Antibody mutations at the surface of a bacterial methyltransferase

An aspartate in a loop of the target, a bacterial methyltransferase, sits where the heavy and light chains of an antibody Fv meet. All structures and binding outcomes here come from computational prediction, and none is measured.

Target: MSSRARIYDAVRGIPRGRVSTYGRVAASVGMPGHARQVGYALAALDGDSDVPWHRVVNARGEVSARSGDRTAEGLQRALLESEGVRFDARGRIDLERYLAS

Starting antibody: VH: EVQLVQSGAEVKKPGASVKVSCKASGFTSPTNIIHWVRQRPGQGLEWIGWIYLPNGITMFDPKFQGKARITVDASISTAYLELSRLRSDDTAVYYCSREGFDYWGQGTLVTVSS VL: AVVMTQTPLSLPVTLGQPASISCKSSQSLLDDDGNNYLNWFQQRPGQSPKRLIYLASKLDSGVPDRFSGSGSGTDFTLKISRVEAEDLGVYYCWQSTISSTTFGQGTKLEIK

Predicted starting complex, target first:
Amino acid sequence: MSSRARIYDAVRGIPRGRVSTYGRVAASVGMPGHARQVGYALAALDGDSDVPWHRVVNARGEVSARSGDRTAEGLQRALLESEGVRFDARGRIDLERYLAS
Amino acid sequence: EVQLVQSGAEVKKPGASVKVSCKASGFTSPTNIIHWVRQRPGQGLEWIGWIYLPNGITMFDPKFQGKARITVDASISTAYLELSRLRSDDTAVYYCSREGFDYWGQGTLVTVSS
Amino acid sequence: AVVMTQTPLSLPVTLGQPASISCKSSQSLLDDDGNNYLNWFQQRPGQSPKRLIYLASKLDSGVPDRFSGSGSGTDFTLKISRVEAEDLGVYYCWQSTISSTTFGQGTKLEIK
Repeated sequence: MSSRARIYDAVRGIPRGRVSTYGRVAASVGMPGHARQVGYALAALDGDSDVPWHRVVNARGEVSARSGDRTAEGLQRALLESEGVRFDARGRIDLERYLAS
Repeated sequence: EVQLVQSGAEVKKPGASVKVSCKASGFTSPTNIIHWVRQRPGQGLEWIGWIYLPNGITMFDPKFQGKARITVDASISTAYLELSRLRSDDTAVYYCSREGFDYWGQGTLVTVSS
Repeated sequence: AVVMTQTPLSLPVTLGQPASISCKSSQSLLDDDGNNYLNWFQQRPGQSPKRLIYLASKLDSGVPDRFSGSGSGTDFTLKISRVEAEDLGVYYCWQSTISSTTFGQGTKLEIK
């Protein structure tokens, strides 16, 4: 099983209403310190994927934008809010509350 | 490779409807969002709305509310723009583009005339 | 909604000379992350728009380094250091959020 396939399986395991971070996903698949590889794998998802990429946030509990288009960033937040995840006034998720086990 | 391939040109009469397709292939964005944009002859760009392909969530510019409908068939990675009650000033090239606007469809000319 | 105002709307140029296009937004596009979420398209005659610059100053892949973007907050500039024939067309500034995408009116770069 490829590292990309292991990453996708790990992300599928994040429950609704919970989050993980790029670094925690990387560590969970035997790739500690390779958070960027998780980001690349999630960027490679196709349009019919059921992988819940929106449940992966940065180490500060923030959604991330990588392009000049903020549509995806806003959608990620809206999807998490629909699952009961709350953001503080700075746009951060309380990771002690919402990290998946 | 990423491609967005749109359906062919359409000629319609006022009052009709049109449905334009946009098939995505090689799509690697994790967000899987398609924007629809039109360009009337000799004019600038007008944003219509976007769709999130996995579950069909949409957003529209207010001036297209009730005029445009955006849908998806996720099994074939295809988004659709449907325009109803066409008028002559709906004559335009209609583009799809992925989130980030780094890849665009070739455009679909819709001509509305009596 | 964010209103984007470009000046000039028509820019006659001499090949080999510099060109400069202004874009003003009605709201600040500078975020707390330090990025300016203002972008530029190039549209050559008869073609789809092409992303040229994103995040105010980052050149997209394959864009020649004679193009540059600058500015912050509400005031942004696109510059071409030496205009070539292939640069002719219409340039749009734009921004996108979950709720809306808005474009400037376009600046037509054309031969004097």

Numbering is sequential along each chain. That aspartate is target D69, and residues without a heavy-chain or light-chain label belong to the target. Each variant is compared with the working design, the best so far.

1. Q: Is heavy-chain F27V with E99N likely to gain or lose affinity? A: Likely to lose it. In CDR-H3, heavy-chain N99 keeps glutamate's contacts with target D69 and A72 while removing a like-charge pairing. Heavy-chain position 27 makes little contact either way, but nearby CDR-H1 hydrogen bonds to A44 and D46 disappear, which may outweigh that relief.

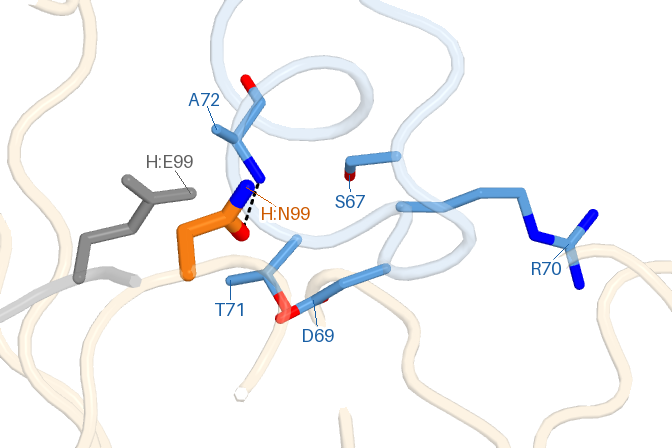
Heavy-chain E99N near target D69 and A72, with the old side chain gray, the new one orange and target residues blue. These views use one predicted model apiece and draw its polar contacts as dashes; the text follows the consensus of the predictions, so the two can differ.

2. Q: Would heavy-chain P54N with light-chain Y37D be preferred for engaging the target? A: No, the working design is predicted to bind better. Heavy-chain N54, in CDR-H2, adds a hydrogen bond to the target G47 backbone. Light-chain D37, in CDR-L1, forms a salt bridge with R70 but gives up tyrosine's contact with G68. CDR-H1 again loses its bonds to A44 and D46.

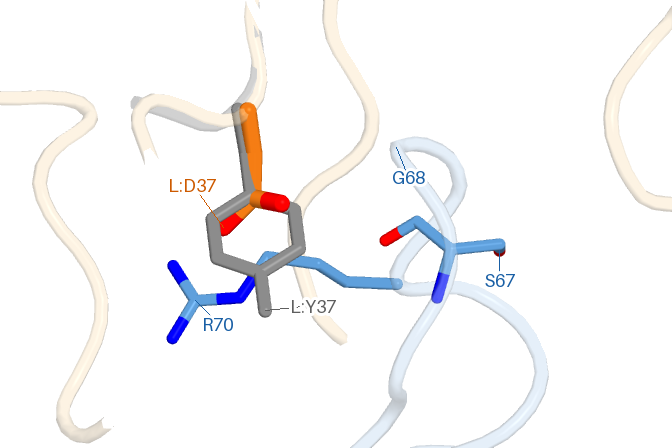
Light-chain Y37D near target G68 and R70, with the old binder laid onto the new pose.

3. Q: Does heavy-chain S29K make the binder less effective? A: Yes, much less effective, by prediction. Both side chains only graze target A43, yet heavy-chain N32 loses D46 and G47, and heavy-chain Y52 loses its hydrogen bond to W53. A long side chain here may unsettle CDR-H1.

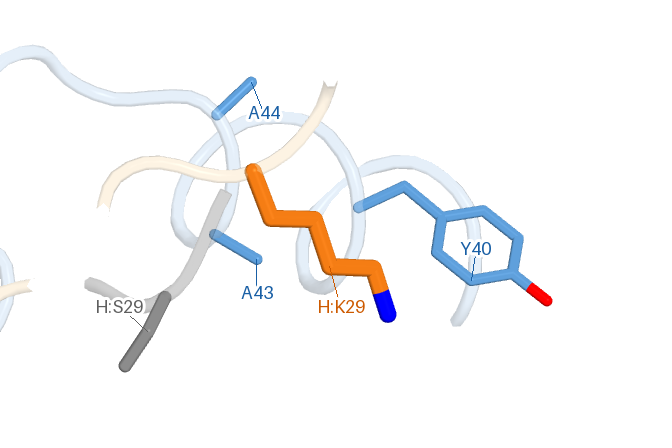
Heavy-chain S29K near target A43 and A44, with the old binder laid onto the new pose.

4. Q: Is heavy-chain I33M with E99L expected to keep, gain or lose binding? A: Likely to lose binding. Heavy-chain M33 still meets target T71 and L75 but leaves A72. Heavy-chain L99 adds contact with T71 but cannot replace glutamate's hydrogen bond to the A72 backbone. A greasy side chain may suit this polar spot poorly, though neither mutation is isolated.

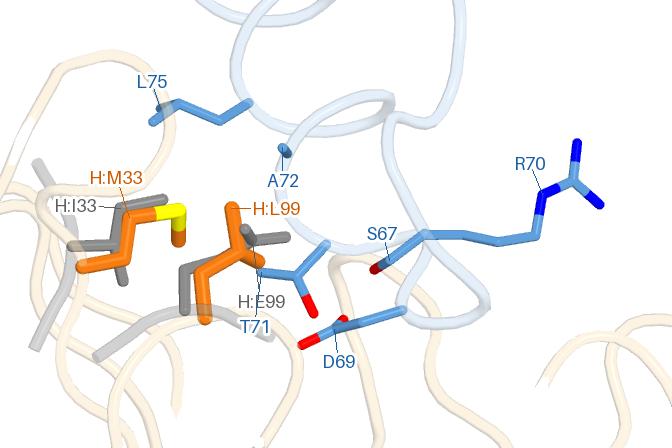
Heavy-chain E99L and I33M near target D69, T71, A72 and L75.

5. Q: Is heavy-chain T31S with light-chain D31T tolerated without loss of affinity? A: No, a large loss is predicted. Originally, heavy-chain T31 rests against target W53 and A72, and light-chain D31 forms a salt bridge with R70. The variant removes a methyl group from one and the charge from the other, but it cannot be reliably placed on the target, so the cause is uncertain.

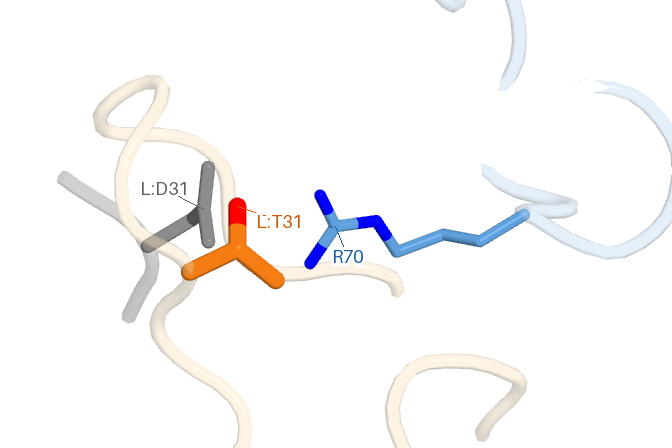
Light-chain D31T near target R70, with the variant laid onto the earlier design's pose.

6. Q: Is light-chain D33Y with Y54S likely to gain or lose affinity? A: Likely to gain it, and this becomes the working design. Light-chain D33 had no lasting contact, whereas tyrosine lies against target R60 and E62 and hydrogen-bonds to both and to R92. Framework position 54 of the light chain only brushes G68 either way. The tyrosine's reach plausibly explains the gain, which comes despite light-chain D31 losing its salt bridge to R70.

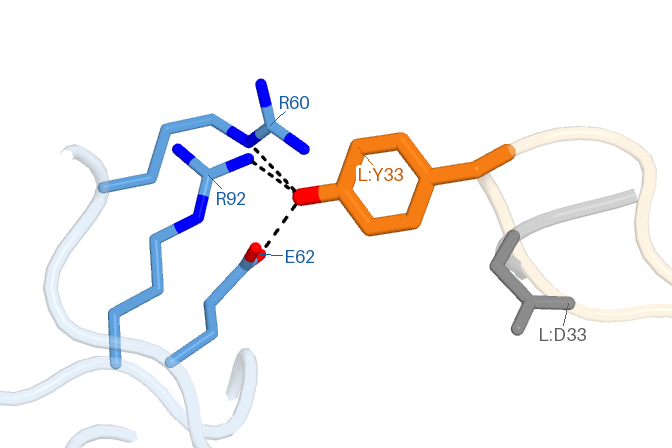
Light-chain D33Y near target R60, E62 and R92.

7. Q: Would heavy-chain P30K with light-chain Y33D be preferred? A: No, the working design is predicted to bind far better. Light-chain D33 abandons target R60, E62 and R92. Heavy-chain K30 gains a backbone bond to L45 but loses proline's contact with A43 and its backbone bond to W53. Both changes may contribute.

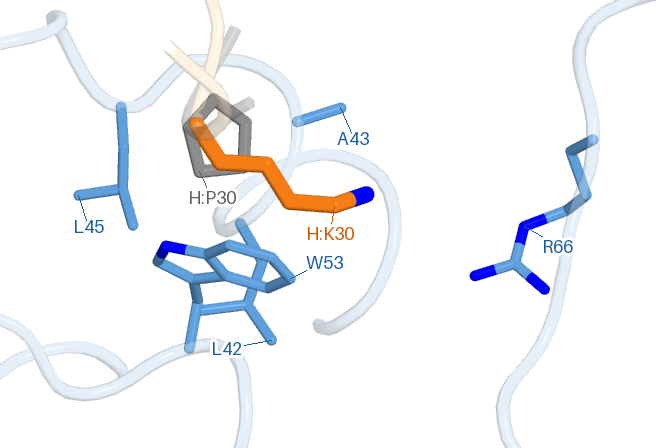
Heavy-chain P30K near target L42, A43, L45 and W53.

8. Q: Does heavy-chain S29G make the binder less effective? A: No, it is predicted to be about equally effective. Glycine keeps the backbone hydrogen bond to target A43 and adds another to L45, suggesting that the serine side chain is dispensable. The working design stays unchanged.

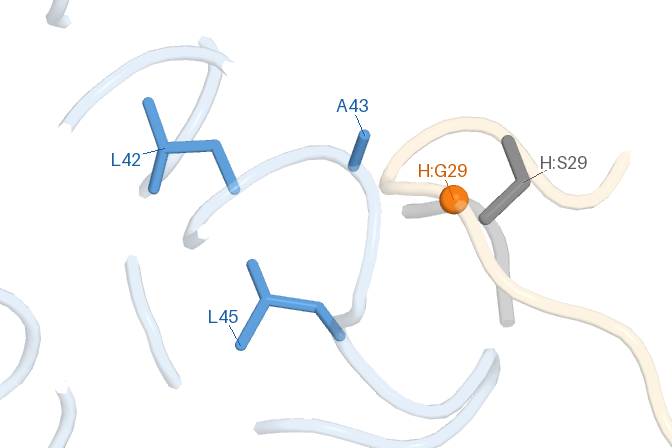
Heavy-chain S29G near target L42, A43 and L45.

9. Q: Is heavy-chain Y52S with light-chain Y37T expected to keep, gain or lose binding? A: Likely to lose a great deal. Heavy-chain Y52 lies against target W53 and L75, while serine scarcely reaches L75. Light-chain T37 keeps G68 and R70 but loses A65. The antibody shifts and sheds hydrogen bonds to A43, W53 and E62, suggesting that one or both rings brace it.

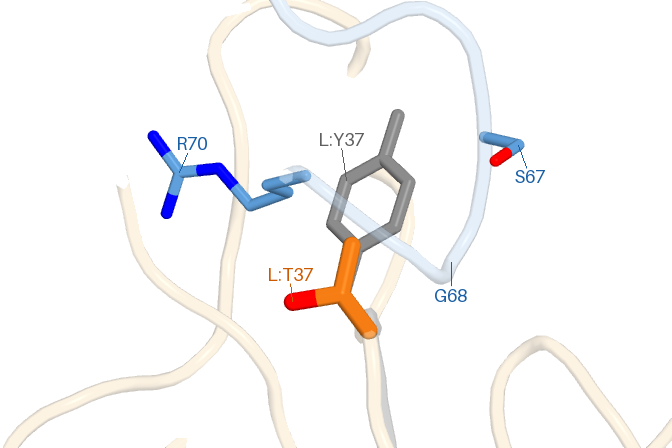
Light-chain Y37T near target G68 and R70, with the old binder laid onto the new pose.

10. Q: Is heavy-chain S29Y tolerated without loss of affinity? A: No, predicted affinity falls sharply. Tyrosine leans on target A43 in place of the backbone hydrogen bond, and heavy-chain P30 and T31 both lose W53. As with lysine, bulk here seems to displace neighbouring residues.

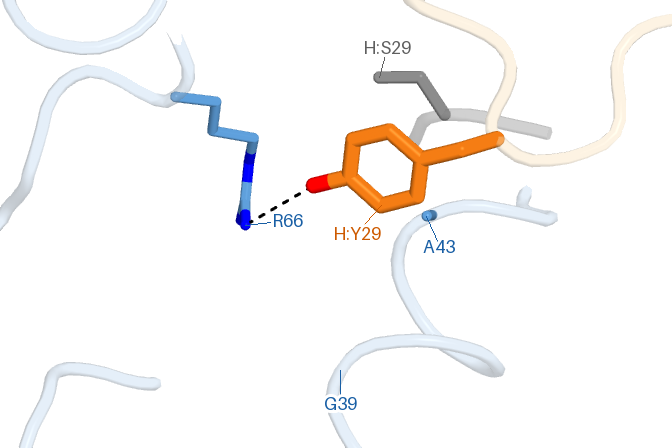
Heavy-chain S29Y near target G39 and A43, with the old binder laid onto the new pose.

11. Q: Is heavy-chain T28M with P54N likely to gain or lose affinity? A: Likely to gain it, and both mutations join the working design. Both old residues make only glancing contact. Now the heavy-chain M28 backbone hydrogen-bonds to target D46 and G47, heavy-chain N54 bonds to the G47 backbone, and heavy-chain F27 settles against A44, L45 and D46. This closer fit to the target loop apparently outweighs lost backbone bonds to A43 and W53. Since P54N also appears in variant 2, its value may depend on its partners.

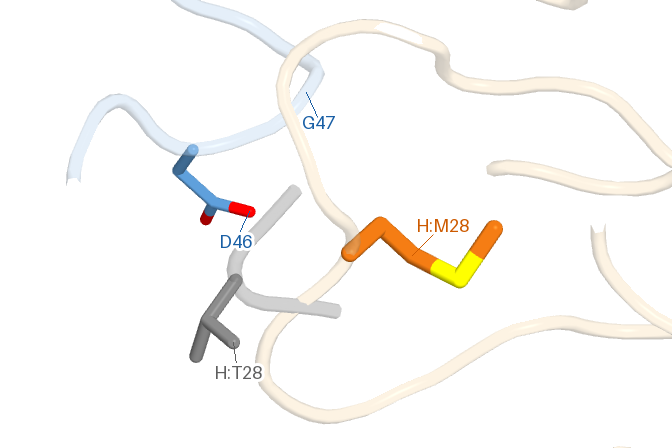
Heavy-chain T28M near target D46 and G47, with the old binder laid onto the new pose.

12. Q: Would heavy-chain N54D with light-chain W94Y be preferred? A: No, the working design is predicted to bind far better. Heavy-chain D54 loses the bond to the target G47 backbone, perhaps because aspartate lacks asparagine's hydrogen-bond donor. In CDR-L3, light-chain Y94 fails to keep tryptophan's contact with D69. Heavy-chain F27 also leaves the target loop.

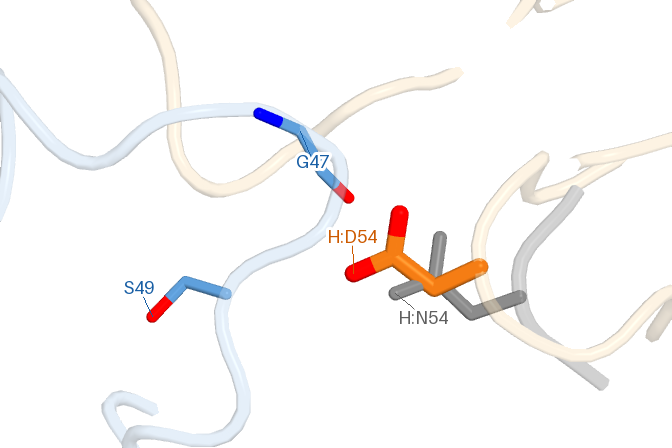
Heavy-chain N54D near target G47 and S49.

13. Q: Does heavy-chain M28T with E99D make the binder less effective? A: Yes, less effective, by prediction. Heavy-chain T28 loses the backbone bonds to target D46 and G47, and heavy-chain F27 loses its seat beside them. Heavy-chain D99 keeps the charge but seems too short to rest against D69 and A72 as glutamate does.

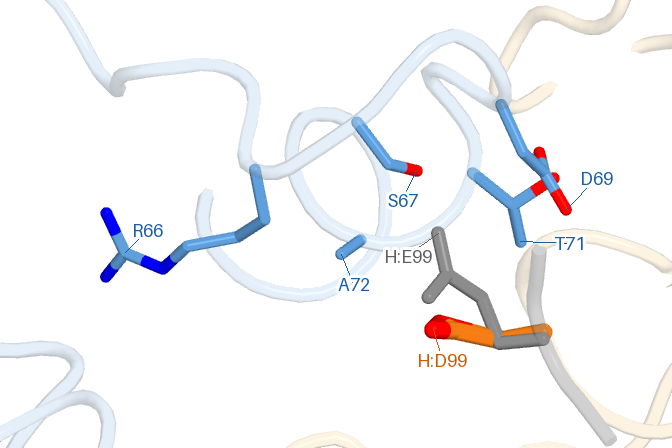
Heavy-chain E99D near target D69 and A72.

14. Q: Is heavy-chain M28R with light-chain I98E expected to keep, gain or lose binding? A: Likely to keep it, so the working design stands. Heavy-chain R28 trades backbone bonds for a salt bridge with target D46. Light-chain E98, in CDR-L3, keeps G74 and adds contact with E73. These gains may offset heavy-chain F27 losing its contacts.

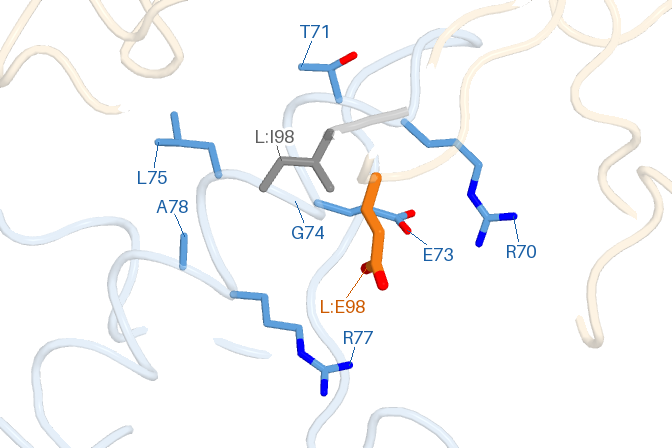
Light-chain I98E near target E73 and G74.

15. Q: Is heavy-chain E99Q tolerated without loss of affinity? A: No, a loss is predicted. Glutamine removes the like charge beside target D69, hydrogen-bonds to its backbone and retains contact with A72. These local contacts do not explain the result, although heavy-chain F27 again loses A44, L45 and D46.

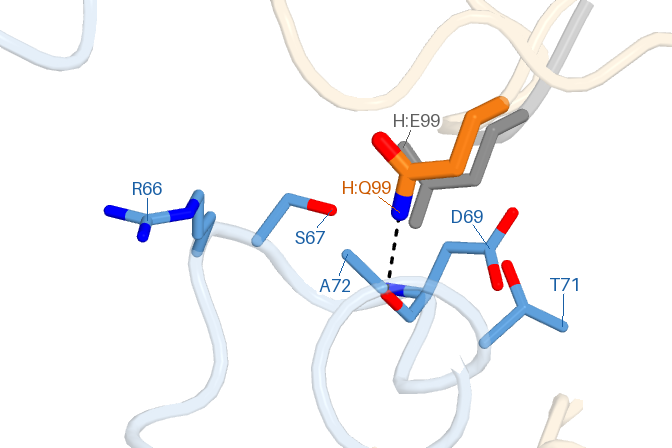
Heavy-chain E99Q near target D69 and A72.

16. Q: Is heavy-chain S29G likely to gain or lose affinity in the current working design? A: Likely to gain it, and the mutation is kept. Serine only skims target L45, D46 and G47, whereas glycine forms a backbone hydrogen bond with G47. The mutation is neutral in variant 8, so its flexibility appears to pay off once heavy-chain M28 and N54 are present.

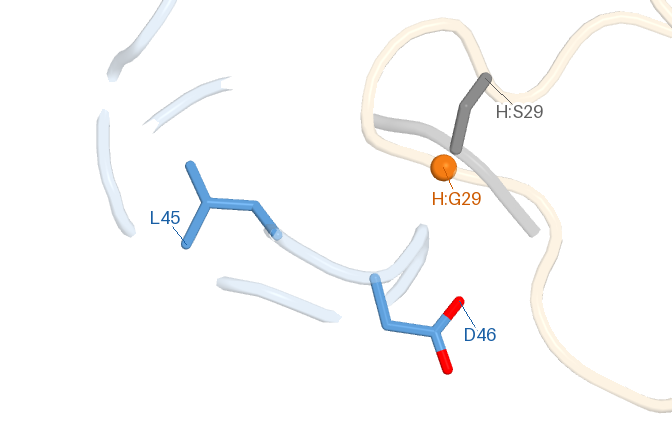
Heavy-chain S29G near target L45 and D46.

The best design overall carries heavy-chain T28M, S29G and P54N with light-chain D33Y and Y54S. Its modelled interface is confident, and it is predicted to bind far better than the starting antibody.

Final antibody: VH: EVQLVQSGAEVKKPGASVKVSCKASGFMGPTNIIHWVRQRPGQGLEWIGWIYLNNGITMFDPKFQGKARITVDASISTAYLELSRLRSDDTAVYYCSREGFDYWGQGTLVTVSS VL: AVVMTQTPLSLPVTLGQPASISCKSSQSLLDDYGNNYLNWFQQRPGQSPKRLISLASKLDSGVPDRFSGSGSGTDFTLKISRVEAEDLGVYYCWQSTISSTTFGQGTKLEIK

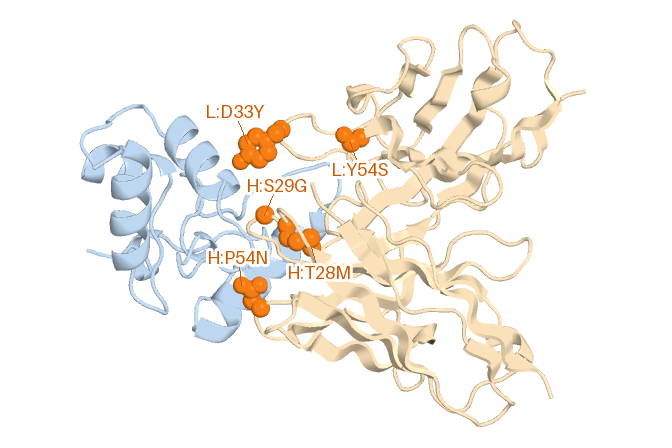
The whole final complex, with the target pale blue, the binder pale orange and side chains that differ from the start as orange spheres.

The predictions favor a binder that surrounds target D69, with hydrogen bonds from heavy-chain H35, the heavy-chain G100 backbone and light-chain S96, and the light-chain W94 ring alongside. Heavy-chain E99 is best retained despite its charge: every variant replacing it fares worse, though only glutamine is tested alone.

Along target A44 to G47, they favor backbone pairing, with heavy-chain F27 against the loop, methionine at 28, glycine at 29 and asparagine at 54. Arginine at heavy-chain 28 also serves, at least alongside light-chain E98. Heavy-chain P30 and T31 cover target W53, and tyrosines suit the remaining patches: heavy-chain Y52 against L75, light-chain Y37 along G68 and R70, and light-chain Y33 at R60 and E62.

The clearest thing to avoid is bulk at heavy-chain 29. Shrinking the contacting aromatic side chains also looks unfavorable, though that evidence comes from paired mutations, and a new salt bridge alone is no assurance of better predicted binding.